# Fitting a minibinder to a salmonid HIF-1α-like protein

This site on the hypoxia-inducible factor 1-alpha-like protein of Salmoninae poses a problem of mixed chemistry. Its largely helical surface sets leucines, isoleucines and a methionine among arginines and acidic residues, so a binder must cover nonpolar groups without stranding the charges beside them. Every structure here is a prediction, and the binding outcomes are calculated from those models rather than measured.

Target sequence: MTPERERRRIMSCEAARARRRAESQVLIDMSQLLPLPSSLRPQLDKPSIIRLTISYLRIHTLLSGFADRQTWERRDEEGERDTWE

Starting binder sequence: SSKEMKKRLEEALRKLEALAASGGGGIPPELLRLMILQARLFILMAEEEEEEEEEEEEEDEEEYEEALANAPAMRRTFISAVRRILRAAARSQ

Predicted complex (target, then binder):
Amino acid sequence: MTPERERRRIMSCEAARARRRAESQVLIDMSQLLPLPSSLRPQLDKPSIIRLTISYLRIHTLLSGFADRQTWERRDEEGERDTWE
Amino acid sequence: SSKEMKKRLEEALRKLEALAASGGGGIPPELLRLMILQARLFILMAEEEEEEEEEEEEEDEEEYEEALANAPAMRRTFISAVRRILRAAARSQ
Repeated sequence: MTPERERRRIMSCEAARARRRAESQVLIDMSQLLPLPSSLRPQLDKPSIIRLTISYLRIHTLLSGFADRQTWERRDEEGERDTWE
Repeated sequence: SSKEMKKRLEEALRKLEALAASGGGGIPPELLRLMILQARLFILMAEEEEEEEEEEEEEDEEEYEEALANAPAMRRTFISAVRRILRAAARSQ
């Protein structure tokens, strides 16, 4: 193992750790913005926070866009499914 | 491709940040910040995929694998939702 190869591996591991810390902080901030009971927030894991966030955004989009009723003109017209199916 | 998906996420983030700086376009501030945070999270996950160096299998990485496997679909859904919200904000002008 050359010194340069070992140094590169150490730097790569530190970069991965820094990225994971950034992810954790983003998840904490997201959980505080979701409309949830404060007792539930510590129990949420990463997939749950992501899923709840996307669901919340879809509900808001529906209330904002479809309340006009004419948003039905299929802005996503080109597919049989646009966002999620 | 994941490279193109990352480019789309970065563009969405820039547009969201610009919208927030210009007053939010009628979108509640908390919702807009949540959209920005979600975009940043997906970008971080895409970078992890590009530089994945498999450190070691943590004991419960099954849950992590499931989250990573679902990320592409969730990213597409998120981008579509962002596009719809941005179009609604533009029409309110």

The 93-residue binder meets the target mainly through its second and fourth helices. Each candidate is made from, and compared with, the best design so far, called the parent. Mutations always belong to the binder.

## 1. R33P+F78V

R33, on helix 2, forms a salt bridge with target D29 and rests against target L33. F78, on helix 4, lies on target L57. The R33P+F78V variant is predicted to lose much of its affinity. No reliable binding arrangement emerges. Proline cannot make the salt bridge and tends to disrupt helices, while valine has less reach than phenylalanine, so either could be responsible.

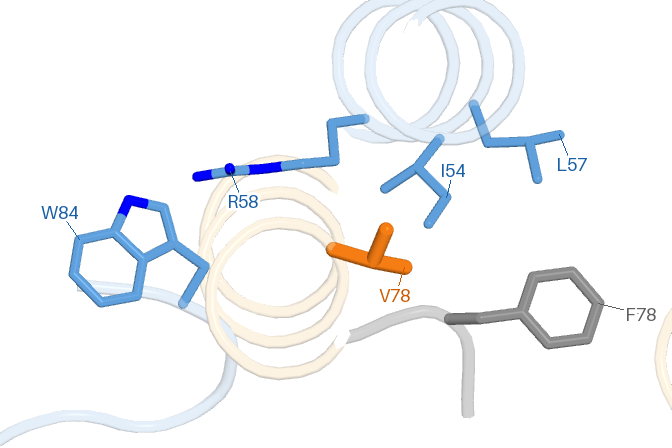
F78V, overlaid on the parent's pose near target I54, L57 and R58; close-ups show old side chains in gray, new ones in orange and target residues in blue. Each close-up shows one of several predicted models, with close polar atoms joined by dashes; some don't hold up in repeat predictions, and the text doesn't count them.

## 2. M74Y+T77D

On helix 4, M74 touches target I50 and I54, and T77 also meets I54. Introduced together, M74Y+T77D leave the modelled affinity about the same, and the parent stays. Y74 lies against target R51 and I54, D77 forms a salt bridge with target R58, and binder M45 settles onto target I50. The new charge pair may only offset the packing given up.

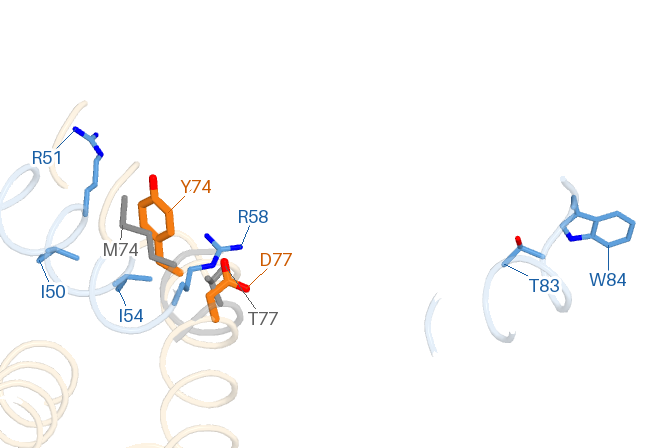
M74Y+T77D with target I50, R51, I54 and R58.

## 3. R33Y+M45K

R33 pairs with target D29, while M45, farther along helix 2, only grazes target E23, K46 and I50. The R33Y+M45K variant is expected to engage the target far less strongly than the parent. Its placement is uncertain. Tyrosine, like proline earlier, removes the salt bridge, and lysine may bring a positive charge uncomfortably near target K46.

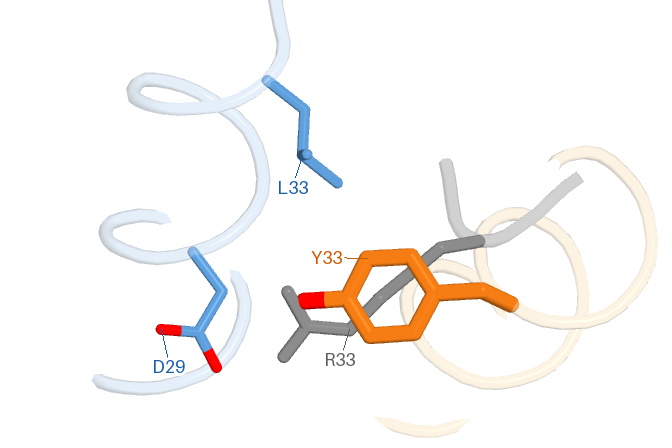
R33Y, overlaid on the parent's pose beside target D29 and L33.

## 4. L31Y+F78Y

L31, on helix 2, nestles against target Y56, L57 and H60, and F78 shares that L57. The L31Y+F78Y variant loses affinity in the prediction. Y31 hydrogen-bonds to the backbone of target L57 and T61 and to the T61 side chain, and packs against target L57, H60 and F66. Y78 keeps L57. However, the binder shifts, and its P28 leaves target H60. The new hydrogen bonds may not repay the disturbance caused by larger side chains.

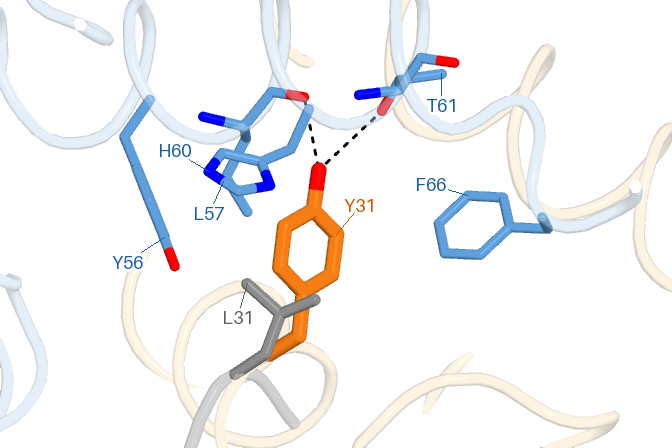
L31Y among target Y56, L57, H60, T61 and F66.

## 5. L34T+R87Q

Binder L34 sits on helix 2 amid target M30, L33, T53 and Y56, whereas R87, on helix 4, has no lasting partner on the target. With L34T+R87Q, the computed affinity is severely compromised, and no dependable complex appears. Position 34 is the likelier cause, since a short, polar threonine would cover this mostly nonpolar patch poorly.

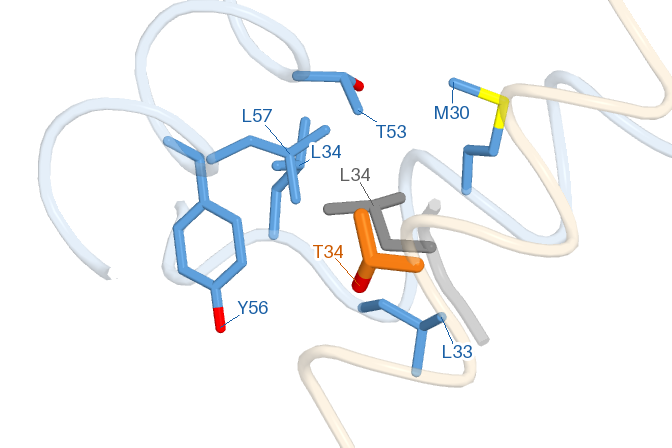
L34T with target M30, L33, T53 and Y56.

## 6. L34Y+Q38V

Binder L34 and Q38, one helical turn apart, both lean on target M30 and T53. The L34Y+Q38V variant is predicted to bind much more weakly than the parent. The model cannot place it with confidence. Tyrosine may overfill the space that leucine occupies, and valine may fall short of glutamine's partners.

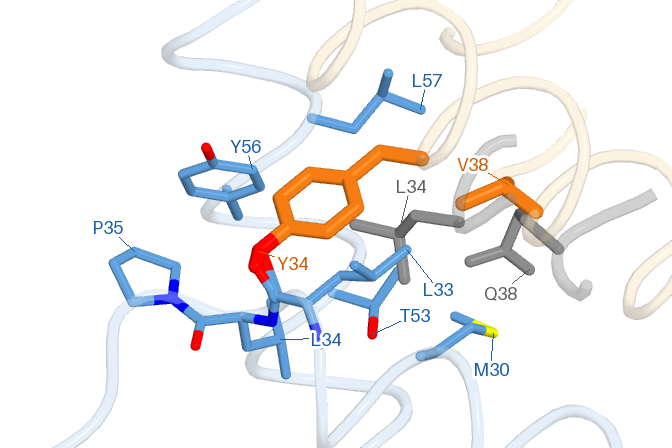
L34Y+Q38V facing target M30, L33, T53, Y56 and L57.

## 7. L31M+L34M

These two binder leucines flank target Y56, with L31 extending toward target H60 and L34 toward target M30. The L31M+L34M variant suffers a large predicted loss of affinity and has no well-defined pose. Methionine is hydrophobic too, but unbranched and more flexible, which suggests that shape matters at one or both positions.

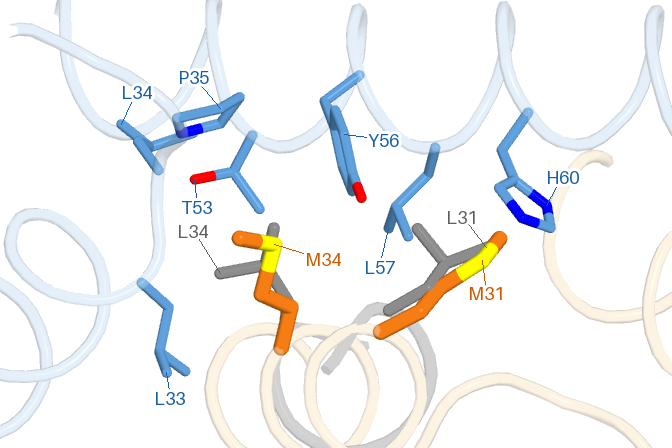
L31M+L34M beside target L33, T53, Y56, L57 and H60.

## 8. L31Y+L41Y

L31 touches target Y56, L57 and H60, while L41, in the middle of helix 2, is surrounded by target E23, V26, L27, M30 and I50. Introduced into the binder, L31Y+L41Y sharply reduce the expected affinity. No convincing arrangement remains. The loss exceeds that of candidate 4, which also carries Y31, so a bulky ring may fit especially badly at position 41.

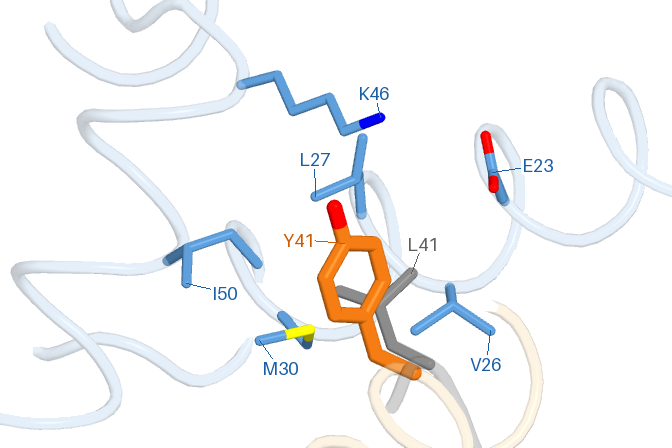
L41Y among target E23, V26, L27, M30 and I50.

## 9. F78W+S80K

F78 rests on target L57, and nearby S80 just brushes target D82 and T83. In the model, the F78W+S80K variant engages the target far less strongly than the parent. Although lysine could in principle pair with target D82, no trustworthy pose supports this. Tryptophan may be too large for phenylalanine's place, but the two effects cannot be separated.

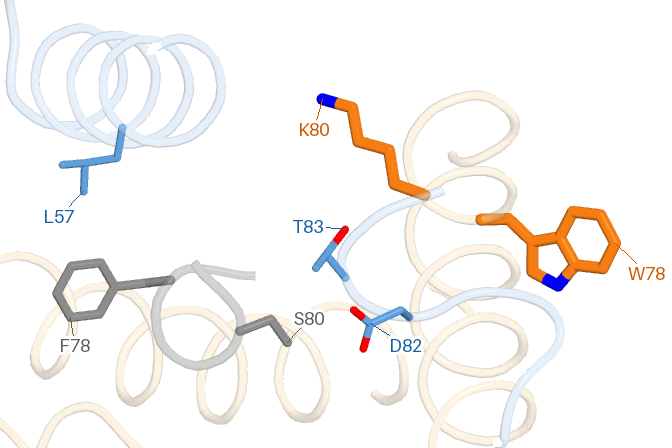
F78W+S80K, overlaid on the parent's pose near target L57, D82 and T83.

## 10. Q38R+F78L

Q38 lies against target M30 and T53, and F78 against target L57. The Q38R+F78L variant is predicted to lose affinity. R38 only skims target I54 and L57, and L78 makes no persistent contact. The binder moves, separating its F42 and M74 from target I54 and its P28 from target H60. A long, charged arginine probably suits this nonpolar region poorly, and leucine seems unable to stand in for the ring.

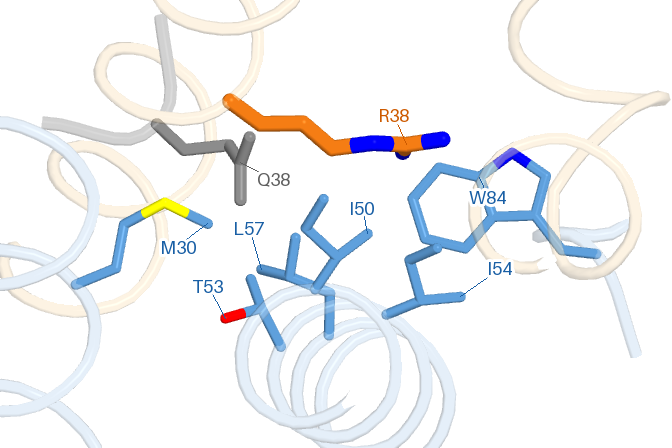
Q38R near target M30, T53, I54 and L57.

## 11. E48Q+R87V

E48, on helix 2, packs against target R19 and forms a salt bridge with target R20, but also sits near the like charge of target E23. R87 holds no steady contact. With E48Q+R87V, the computed affinity is compromised. Q48 scarcely reaches either arginine, and V87 finds no partner. Binder Q38, M45 and E47 gain packing, but P28 and R84 lose target H60 and T61, respectively. Neutralizing E48 may sacrifice more attraction than it relieves repulsion.

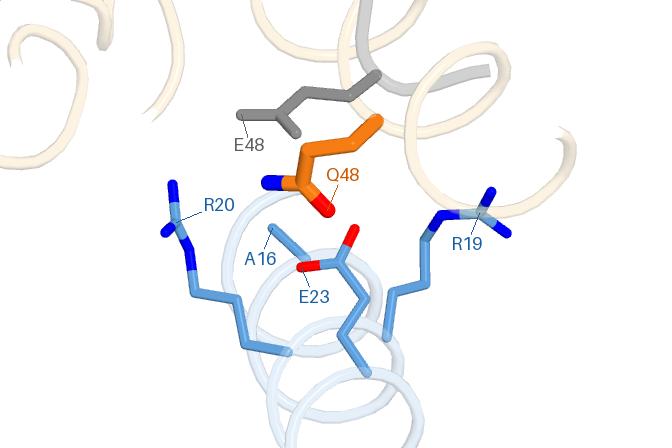
E48Q beside target R19, R20 and E23.

## 12. S80D+I85M

Both residues lie at the fringe on helix 4, S80 grazing target D82 and T83, and I85 grazing target L57 and T61. The S80D+I85M variant is expected to bind about as strongly as the parent, which is retained. D80 has no stable contact, M85 brushes target T61, and binder M45 again meets target I50. Exchanging such marginal contacts apparently changes little.

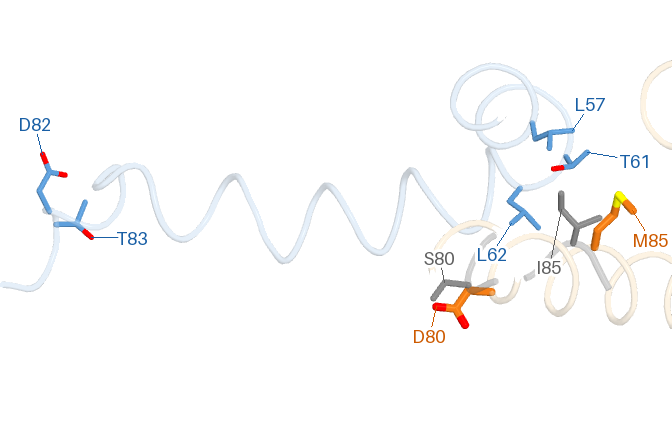
S80D+I85M near target L57, T61, D82 and T83.

## 13. L37R+E63Q

L37, on helix 2, covers target V26, D29 and M30, while E63, on helix 3, has no regular contact with the target. The L37R+E63Q variant loses much of its predicted affinity, and its position is unresolved. Arginine might seem a natural partner for target D29, but here it would probably press a charge against valine and methionine.

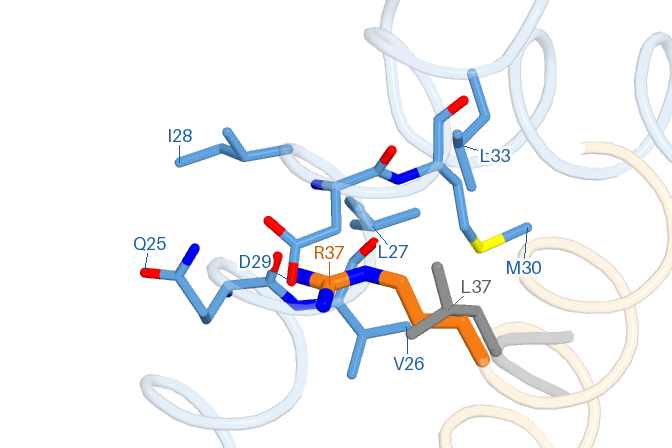
L37R, overlaid on the parent's pose beside target V26, D29 and M30.

## 14. L31I+T77D

L31 contacts target Y56, L57 and H60, and T77 contacts target I54. Introduced into the binder, L31I+T77D improve the predicted affinity, and this candidate becomes the parent. The pose adjusts, with I31 against target Y56 and H60 and binder M45 on target I50. D77 both packs against target R58 and forms a salt bridge with it.

Isoleucine keeps leucine's size and branched character, perhaps explaining why it is accommodated where tyrosine and methionine may not be. Because T77D gives no net gain alongside M74Y, the credit belongs to the present pair.

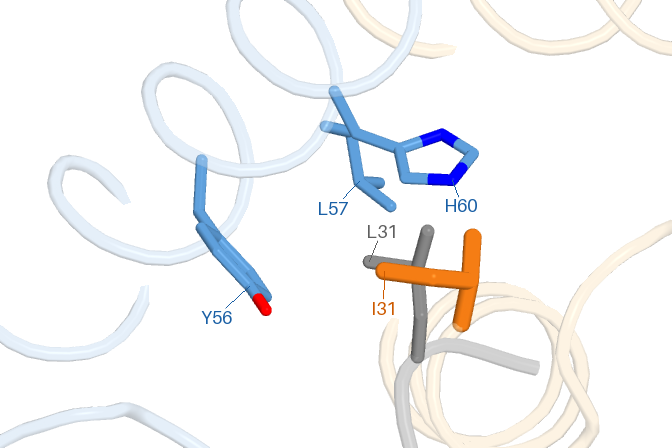
L31I with target Y56, L57 and H60.

## 15. A46I+A81I

Neither A46, on helix 2, nor A81, on helix 4, consistently touches the target. The A46I+A81I variant is modelled to engage the target more strongly than the parent and replaces it, carrying L31I+T77D forward too. I81 reaches target L57 and R58, while I46 still has no partner. Binder I31 now meets target L57, although F78 gives up a contact with target I54. Filling spare space at position 81 is the plausible explanation, but an indirect contribution from I46 remains possible.

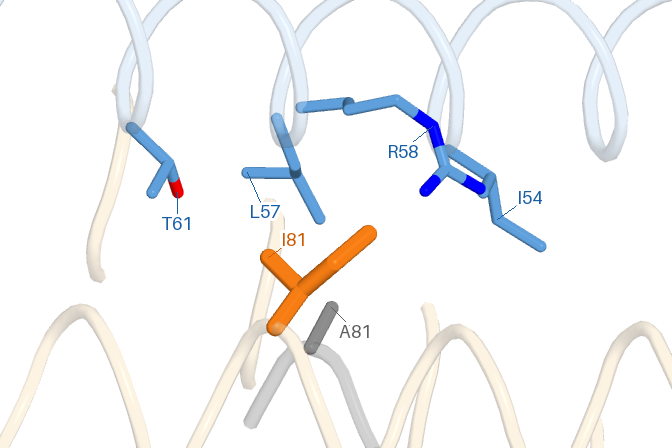
A81I near target I54, L57, R58 and T61.

## 16. I85E+A88R

In the new parent, I85 rests on target H60, while A88, farther along helix 4, makes no sustained contact. The I85E+A88R variant is computed to lose affinity. E85 hydrogen-bonds to target T61, and R88 lies against target S64. These contacts may not make up for the lost nonpolar packing on the histidine and the cost of drawing charged groups out of water.

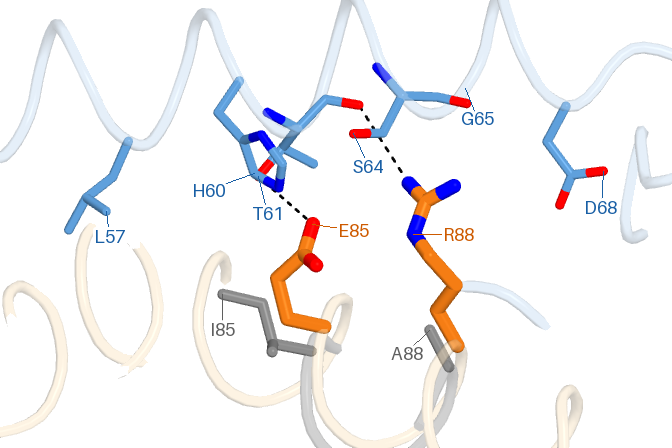
I85E+A88R beside target H60, T61, S64 and D68.

## 17. L9Y+A88R

L9, on helix 1, and A88 both lack steady target partners. With L9Y+A88R, the expected affinity is compromised, so the parent stands. Y9 remains out of contact, while R88 packs against and hydrogen-bonds to target S64. The binder shifts, and its L34 loses target T53. Both candidates containing R88 fare worse, hinting that this outlying contact comes at the expense of the central fit, though neither isolates it.

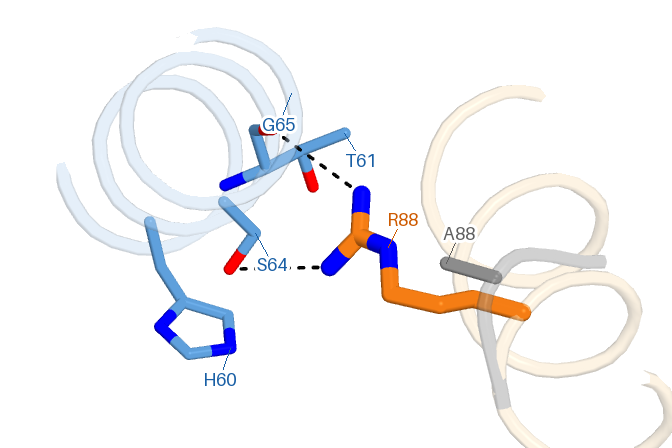
A88R near target H60, T61, S64 and G65.

## What this target wants

The best design is candidate 15, carrying L31I+A46I+T77D+A81I. Its interface is modelled with confidence, and its predicted affinity is far better than that of the starting binder.

Final binder sequence: SSKEMKKRLEEALRKLEALAASGGGGIPPEILRLMILQARLFILMIEEEEEEEEEEEEEDEEEYEEALANAPAMRRDFISIVRRILRAAARSQ

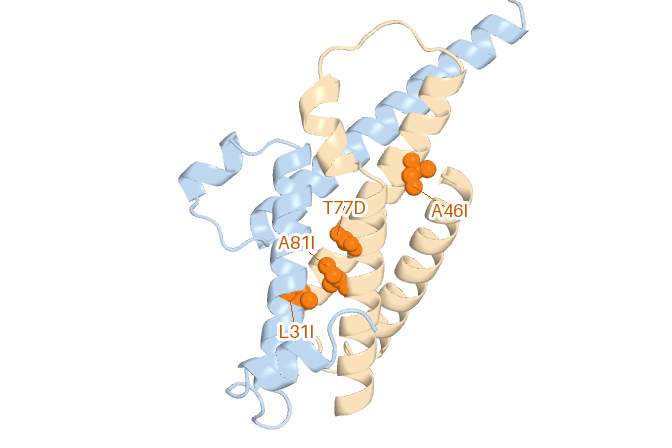
The final complex, with the target in pale blue, the binder in pale orange and side chains that differ from the start as orange spheres.

The predictions favor a closely fitted nonpolar stripe along binder helix 2: isoleucine at 31, leucines at 34, 37 and 41, and the original Q38 between them. Together with M35, F42, L44 and M45, these cover the target's helical surface from A22 to H60. On helix 4, the preferred design places M74 on target I54, phenylalanine at 78 and isoleucine at 81 on target L57, and I85 on target H60.

Complementary charges border this core, with binder R33, E51, D77 and R91 pairing with target D29, R19, R58 and D68, respectively. The models also lean toward keeping E48, although its salt bridge with target R20 is absent from the final complex.

Because mutations come in pairs, single-position lessons remain inferences. Still, the predictions argue against replacing R33 or F78, putting bulky rings or charges into the helix 2 stripe, and giving up central packing for peripheral hydrogen bonds. They favor preserving the core's shape while adding nonpolar bulk where there is room and opposite charge at the rim.